# Mutating a minibinder against a bacterial DinB-like domain-containing protein

Target, the DinB-like domain-containing protein: MSLPLVKHYCDILEITPSMLNTWLIEMPDDVIRQNEGGDTWRPIDIVGHLIHNEETDWLPRIQIIMGSGEDKNFEPFDRMAQFQRFKGFSLVELLNMFSSLRFRNVREIRKLNLTERDLEQEGIHPAFGRVTLRQLLAAYVVHDQTHIYQIARCVSYPLRDEVGPWNDYLKILNQN

Starting minibinder: DDEEEALALLREMEENKPDEEELREAFEYINDQAEELLKSSPDGENPSDDLKFYHKLLRRFWDLYMRVRRRRR

This is the structural model for those sequences.
């Protein structure tokens, strides 16, 4: 019998690929390749980042916690890998790849049939030290939201000088 | 011919009323092909035509899965 919490998280995680596809697939190329100023990432880079997380962060770390091995240390995550790895990919290809990987990862999590005791098992994060599976799963869910917000900032930024008196009202344009 | 087999599977799923598990199994079968092709792809290069085919197909499976899932809520 699966935990309602884990089912809820998995249901949420499955929504993100559909949301990103609907939101971004019809965007003009210049919108998905424009950042929010400075050295910030573009929407296409953010999707690449999500893919790299899907392959090297979430599921591998869950498997370390749930595995029988004594070494519970997580490998460091390369936050910048997307820039080299996915340089030649279109947004459509990246969205397809993200959808594929997310579906696989969520299915693997459902198959673990996690119990309440499992959620208290720990891994060792290179920056945060001891973390529980409960915390890791919650972070997985919230991480999507952080990057959705980041993409929303990228989409909003080109219009910052066009919104006139709404500038002070629209908090997304006034980060910091 | 793996691509013809994958297309036949998609047509079968689109024409029938598959449940969520049937769609997950079909998706996973096709996704294994895409993952192998990706593992052999050099960093920074465009995806191969074969990889593009499988990812495009998987997107269609995913869209179907989300429709089935929404009907069960």
């Amino acid at each position: 019998m699966s935990l309602p919490l884990v089912k809820h998280y998995c249901d949420i995680l499955e929504i993100t690929p559909s949301m990103l596809n609907t939101w971004l697939i019809e965007m003009p190329d210049d919108v998905i390749r424009q950042n929010e100023g400075g050295d910030t990432w573009r929407p296409i880079d953010i999707v690449g980042h999500l893919i790299h997380n899907e392959e090297t962060d979430w599921l591998p770390r869950i498997q370390i916690i749930m595995g029988s091995g004594e070494d519970k240390n997580f490998e460091p995550f390369d936050r910048m890998a997307q820039f080299q790895r996915f340089k030649g990919f279109s947004l459509v290809e990246l969205l397809n790849m993200f959808s594929s990987l997310r579906f696989r990862n969520v299915r693997e999590i459902r198959k673990l049939n996690l119990t309440e005791r499992d959620l208290e098992q720990e891994g060792i994060h290179p920056a945060f030290g001891r973390v529980t599976l409960r915390q890791l799963l919650a972070a997985y869910v919230v991480h999507d939201q952080t990057h959705i917000y980041q993409i929303a900032r990228c989409v909003s930024y080109p219009l910052r000088d066009e919104v006139g008196p709404w500038n002070d009202y629209l908090k997304i344009l006034n980060q910091n | 011919d793996d691509e013809e087999e994958a297309l036949a599977l998609l047509r079968e799923m689109e024409e029938n009323k598959p449940d969520e598990e049937e769609l997950r199994e079909a998706f996973e079968y096709i996704n294994d092909q895409a993952e192998e092709l990706l593992k052999s792809s050099p960093d920074g290069e465009n995806p191969s035509d074969d990889l593009k085919f499988y990812h495009k197909l998987l997107r269609r499976f995913w869209d179907l899965y989300m429709r089935v899932r929404r009907r069960r809520r």

All structures and binding effects here are computed rather than measured.

Mutant 1. Can I order N31L with R59Q without worrying about losing binding? Prediction: No, binding likely drops. In the baseline, the starting design, N31 in helix 2 hydrogen-bonds to target S100, and R59 in helix 3 rests against target N96. Leucine cannot make that bond, and glutamine is shorter than arginine and uncharged. The mutant has no reliable modelled placement, so its contacts are unknown.

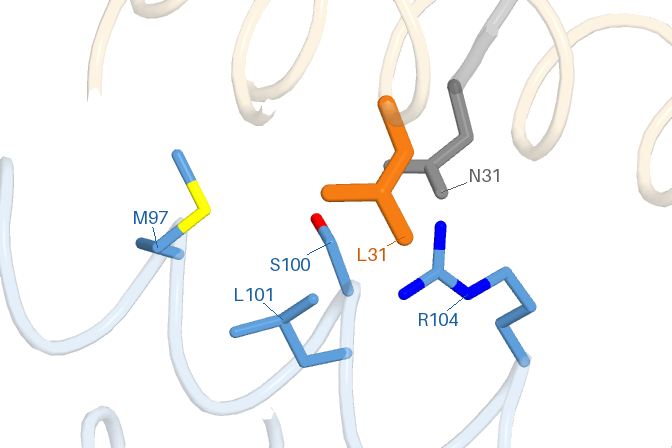
N31L near target M97, S100, L101 and R104, with the old side chain gray, the new one orange and target residues blue. Dashes in these pictures mark polar contacts in a single prediction; the description keeps to bonds found in a majority of the models.

Mutant 2. What does R59Q alone do to complex formation? Prediction: Complex formation is disfavoured. How this mutant docks is uncertain, but losing the arginine beside target N96 is enough to set the design back, perhaps because its reach or charge matters.

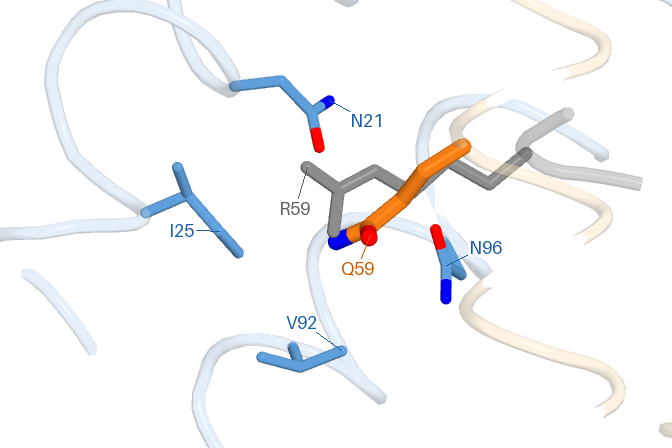
R59Q near target N21, I25, V92 and N96.

Mutant 3. Does L38A with R69K leave binding intact? Prediction: No, it impairs binding severely. Baseline L38, in helix 2, lies against target M97. R69, in helix 3, forms a salt bridge with target E14 and hydrogen-bonds to the backbone of target D11. Alanine removes nonpolar bulk and lysine offers fewer hydrogen-bond donors, but with no dependable model, neither can be singled out.

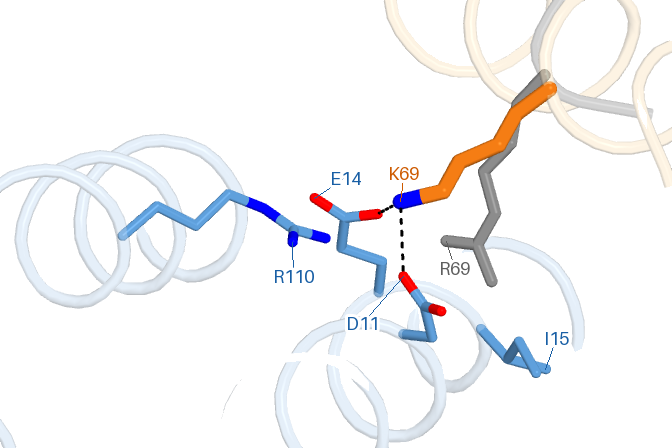
R69K near target D11, E14, I15 and R110.

Mutant 4. Can I order N46Q and expect to keep binding? Prediction: Yes, binding should hold steady. Binder N46, in the loop between helices 2 and 3, touches target G88. The longer glutamine keeps that contact and adds a hydrogen bond to the G88 backbone, with no clear benefit. Binder R72 also comes near the like-charged target R110. The baseline stays.

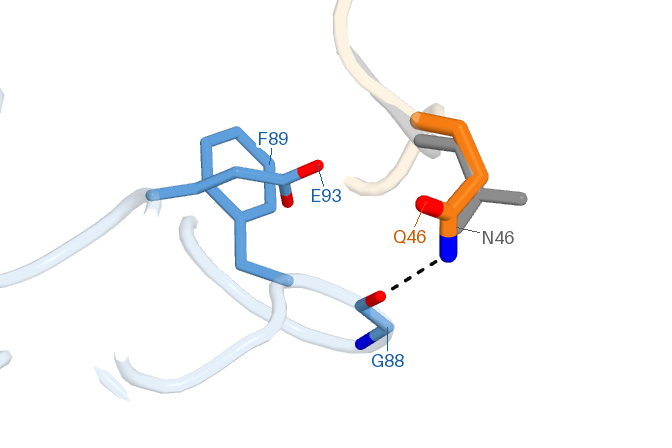
N46Q near target G88, F89 and E93.

Mutant 5. Predict the outcome of R24F with E25D on complex formation. Prediction: Complex formation is essentially unaffected. In helix 2, F24 lies against target F103 and R107 as arginine did, without the like charge near target R110. Neither acid at binder position 25 holds a steady contact. Meanwhile, binder H55 loses packing with target N96, and binder W62 and Y65 with target E14, possibly offsetting any relief from repulsion. Neither mutation is kept.

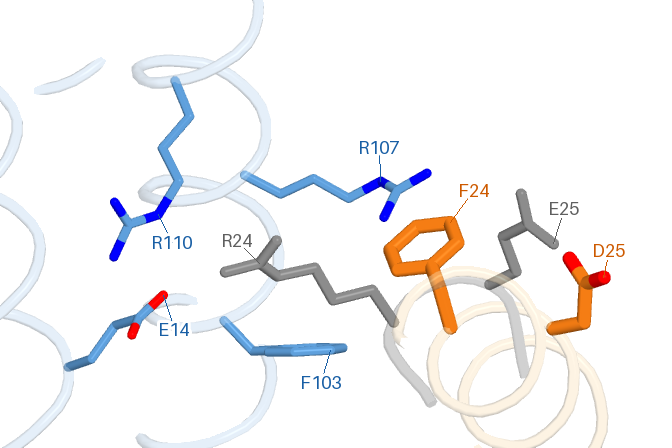
R24F and E25D with target E14, F103, R107 and R110.

Mutant 6. Does N31L with R69K leave binding intact? Prediction: No, it impairs binding. Leucine forfeits the side-chain hydrogen bond to target S100, and lysine may not reproduce arginine's hold on target D11 and E14. The mutant's position on the target is unresolved, so these remain inferences.

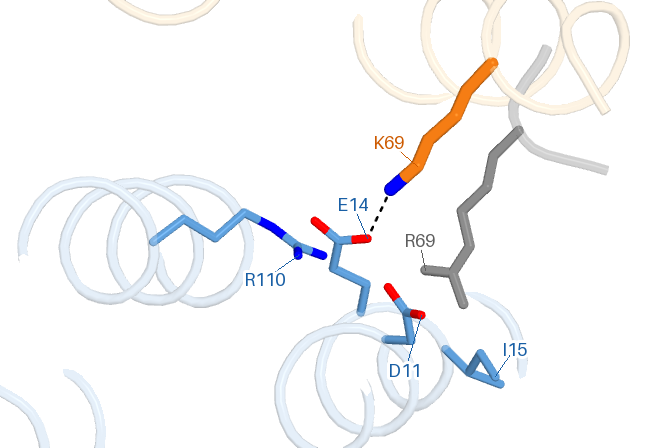
R69K near target D11, E14, I15 and R110.

Mutant 7. Can I order F27S with G44N without risking binding? Prediction: No, binding likely drops sharply. Baseline F27, in helix 2, covers target S100 and F103, while G44 in the loop makes backbone-to-backbone hydrogen bonds with target Q84 and R85. Serine removes the aromatic surface, and asparagine may crowd a close approach that glycine allows. No trustworthy complex emerges to tell these explanations apart.

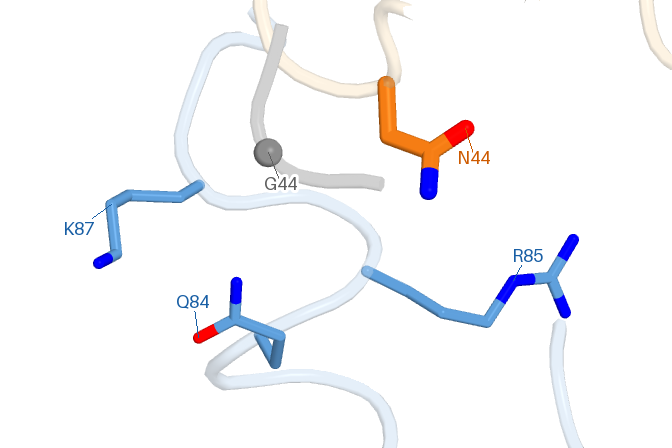
G44N laid onto the baseline pose, near target Q84, R85 and K87.

Mutant 8. How do P47F and K52E affect complex formation? Prediction: Complex formation is disfavoured. The binder's loop residue P47 sits against target F89 and E93, and K52 in helix 3 only grazes E93. Phenylalanine trades a compact, rigid residue for a bulky one, and glutamate could repel E93. Either might contribute, though the docking is too uncertain to say.

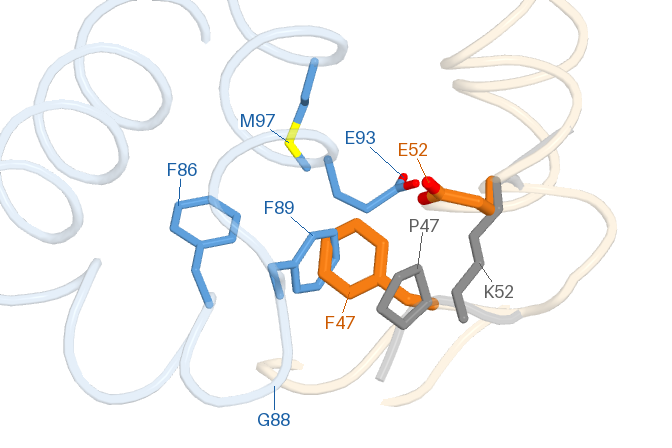
P47F and K52E laid onto the baseline pose, with target F86, G88, F89, E93 and M97.

Mutant 9. Does R59V leave binding intact? Prediction: No, it impairs binding greatly, and no convincing bound arrangement is found. Valine is short, nonpolar and less suited to a helix than arginine. Since glutamine also falls short, polarity alone seems insufficient beside target N96.

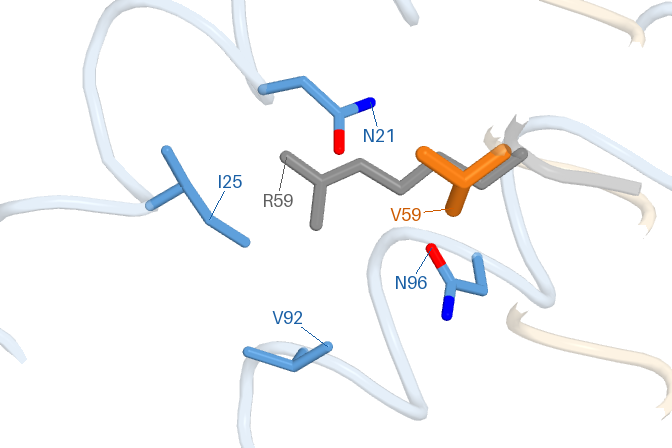
R59V laid onto the baseline pose, near target N21, I25, V92 and N96.

Mutant 10. Can I order P47F with R59L and count on binding? Prediction: No, binding likely falls steeply. Both the proline against target F89 and E93 and the arginine against target N96 are replaced, and the mutant cannot be placed reliably. Leucine's own share is unknown, but the result fits a preference for a long, charged residue at binder position 59.

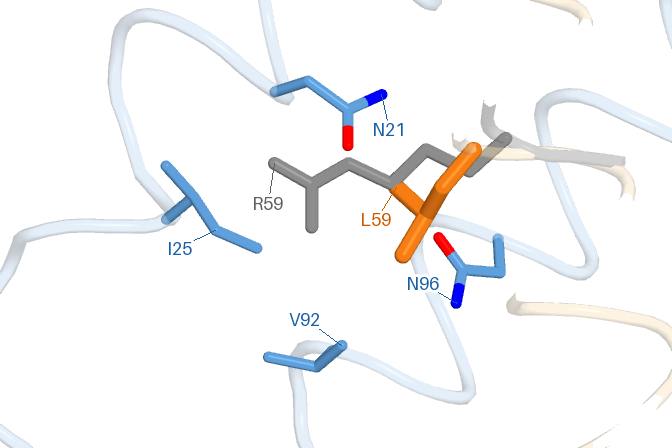
R59L laid onto the baseline pose, near target N21, I25, V92 and N96.

Mutant 11. Predict the outcome of E28L with H55N on complex formation. Prediction: Complex formation is strongly favoured. In helix 2, E28 paired with target R107 but sat near the like-charged target E108. L28 instead nestles against target F103, R104 and R107, whose ring and long aliphatic stems suit a nonpolar partner. In helix 3, H55 leaned on target N96 and M97, whereas N55 hydrogen-bonds to N96 and the backbone of target E93. Binder N31, A34 and E35 gain packing, while R24 and P47 lose some. The two mutations are not tested separately, and both enter the new baseline.

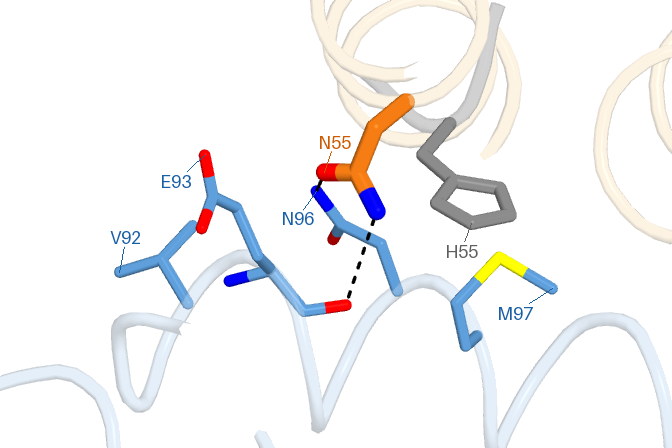
H55N near target V92, E93, N96 and M97.

Mutant 12. Does R69K alone leave binding intact? Prediction: Yes, and it improves it. In this baseline, R69 only brushes target E14, so there is little to lose. K69 makes no steady contact, and binder R24 regains its packing on target F103, which hardly explains the gain in full. Mutants 3 and 6 tested lysine with other mutations and on a design where R69 was engaged. R69K joins the baseline.

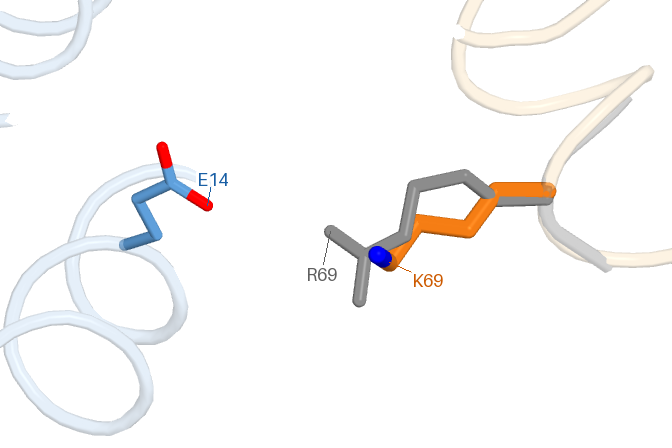
R69K near target E14.

Mutant 13. Can I order P47S with L51S without worrying about binding? Prediction: No, binding likely drops sharply. Binder P47 and L51, the latter in helix 3, both press on target F89. Two small polar serines would probably leave that ring poorly covered, although no firm model of the complex confirms this.

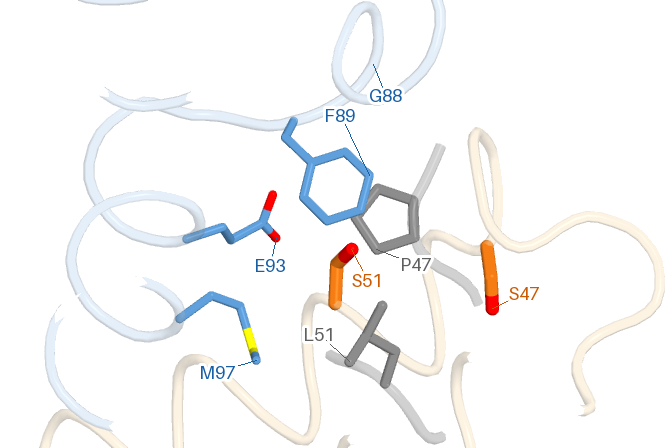
P47S and L51S laid onto the baseline pose, with target G88, F89, E93 and M97.

Mutant 14. What do E25D and E35Y do to complex formation? Prediction: Complex formation is strongly disfavoured. Binder D25 preserves the salt bridge that E25 now makes with target R107. In helix 2, E35 packed against target L101 and paired with target R104, but Y35 gives up both and hydrogen-bonds to target E55. The lost charge pair is a plausible cause, though E35Y is not tested alone.

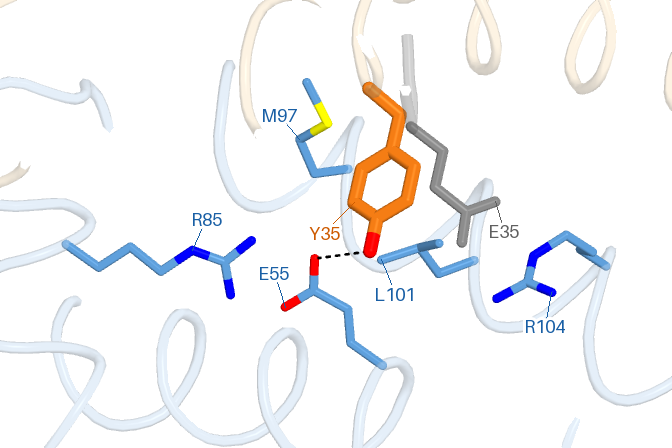
E35Y near target E55, R85, M97, L101 and R104.

Mutant 15. Does R24Y with W62N leave binding intact? Prediction: No, it impairs binding. Binder R24 bridged to target E14, whereas Y24 stays on target F103, touches R107 and hydrogen-bonds to E108. In helix 3, the broad ring of W62 spanned target P17, S18, N21, S99 and F103, while the small N62 merely skims N96, S99 and S100. Nearby contacts also shift, with binder E21 replacing E25 opposite target R107. Lost ring packing and the lost salt bridge could both contribute.

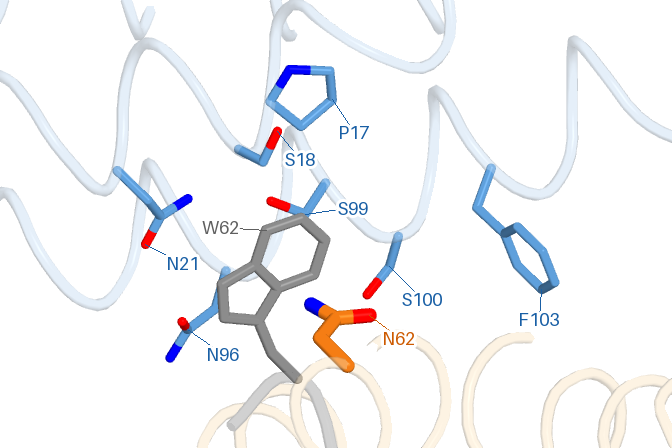
W62N near target P17, S18, N21, N96, S99, S100 and F103.

The best design is mutant 12, which carries E28L, H55N and R69K and is predicted to bind far better than the start: DDEEEALALLREMEENKPDEEELREAFLYINDQAEELLKSSPDGENPSDDLKFYNKLLRRFWDLYMRVKRRRR

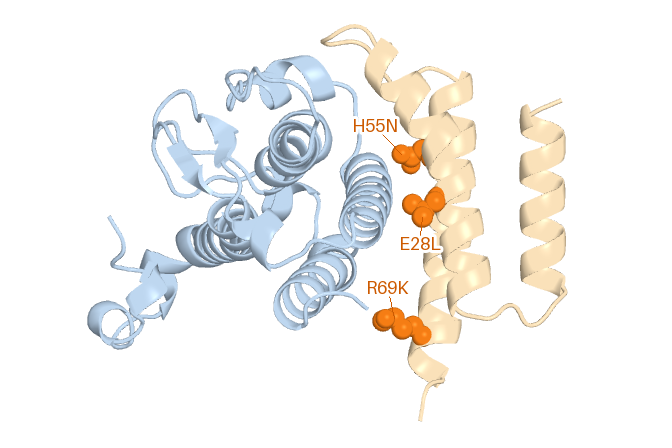
The final complex, with the target pale blue, the binder pale orange and side chains that differ from the start as orange spheres.

Against this target, the predictions favour covering two nonpolar patches. Binder F27, L28, W62 and Y65 surround target F103, while binder L38, P47 and L51 meet target F89, with L38 also reaching F86 and M97. Between the patches, they favour hydrogen-bonding side chains: binder N31 for target S100, N55 for target N96 and the E93 backbone, and R59 for target N21 and N96. The final model also pairs binder R24 with target E14, E25 with R107 and E35 with R104, and keeps binder G44 against the backbone of target Q84. Lysine is preferred at binder position 69 once arginine has little contact there.

The clearest thing to avoid is replacing binder R59. Mutants that shrink the nonpolar contacts, enlarge G44 or P47, or remove the polar groups of N31 or the charge of E35 also fare worse in the predictions, though that evidence comes only from paired mutations.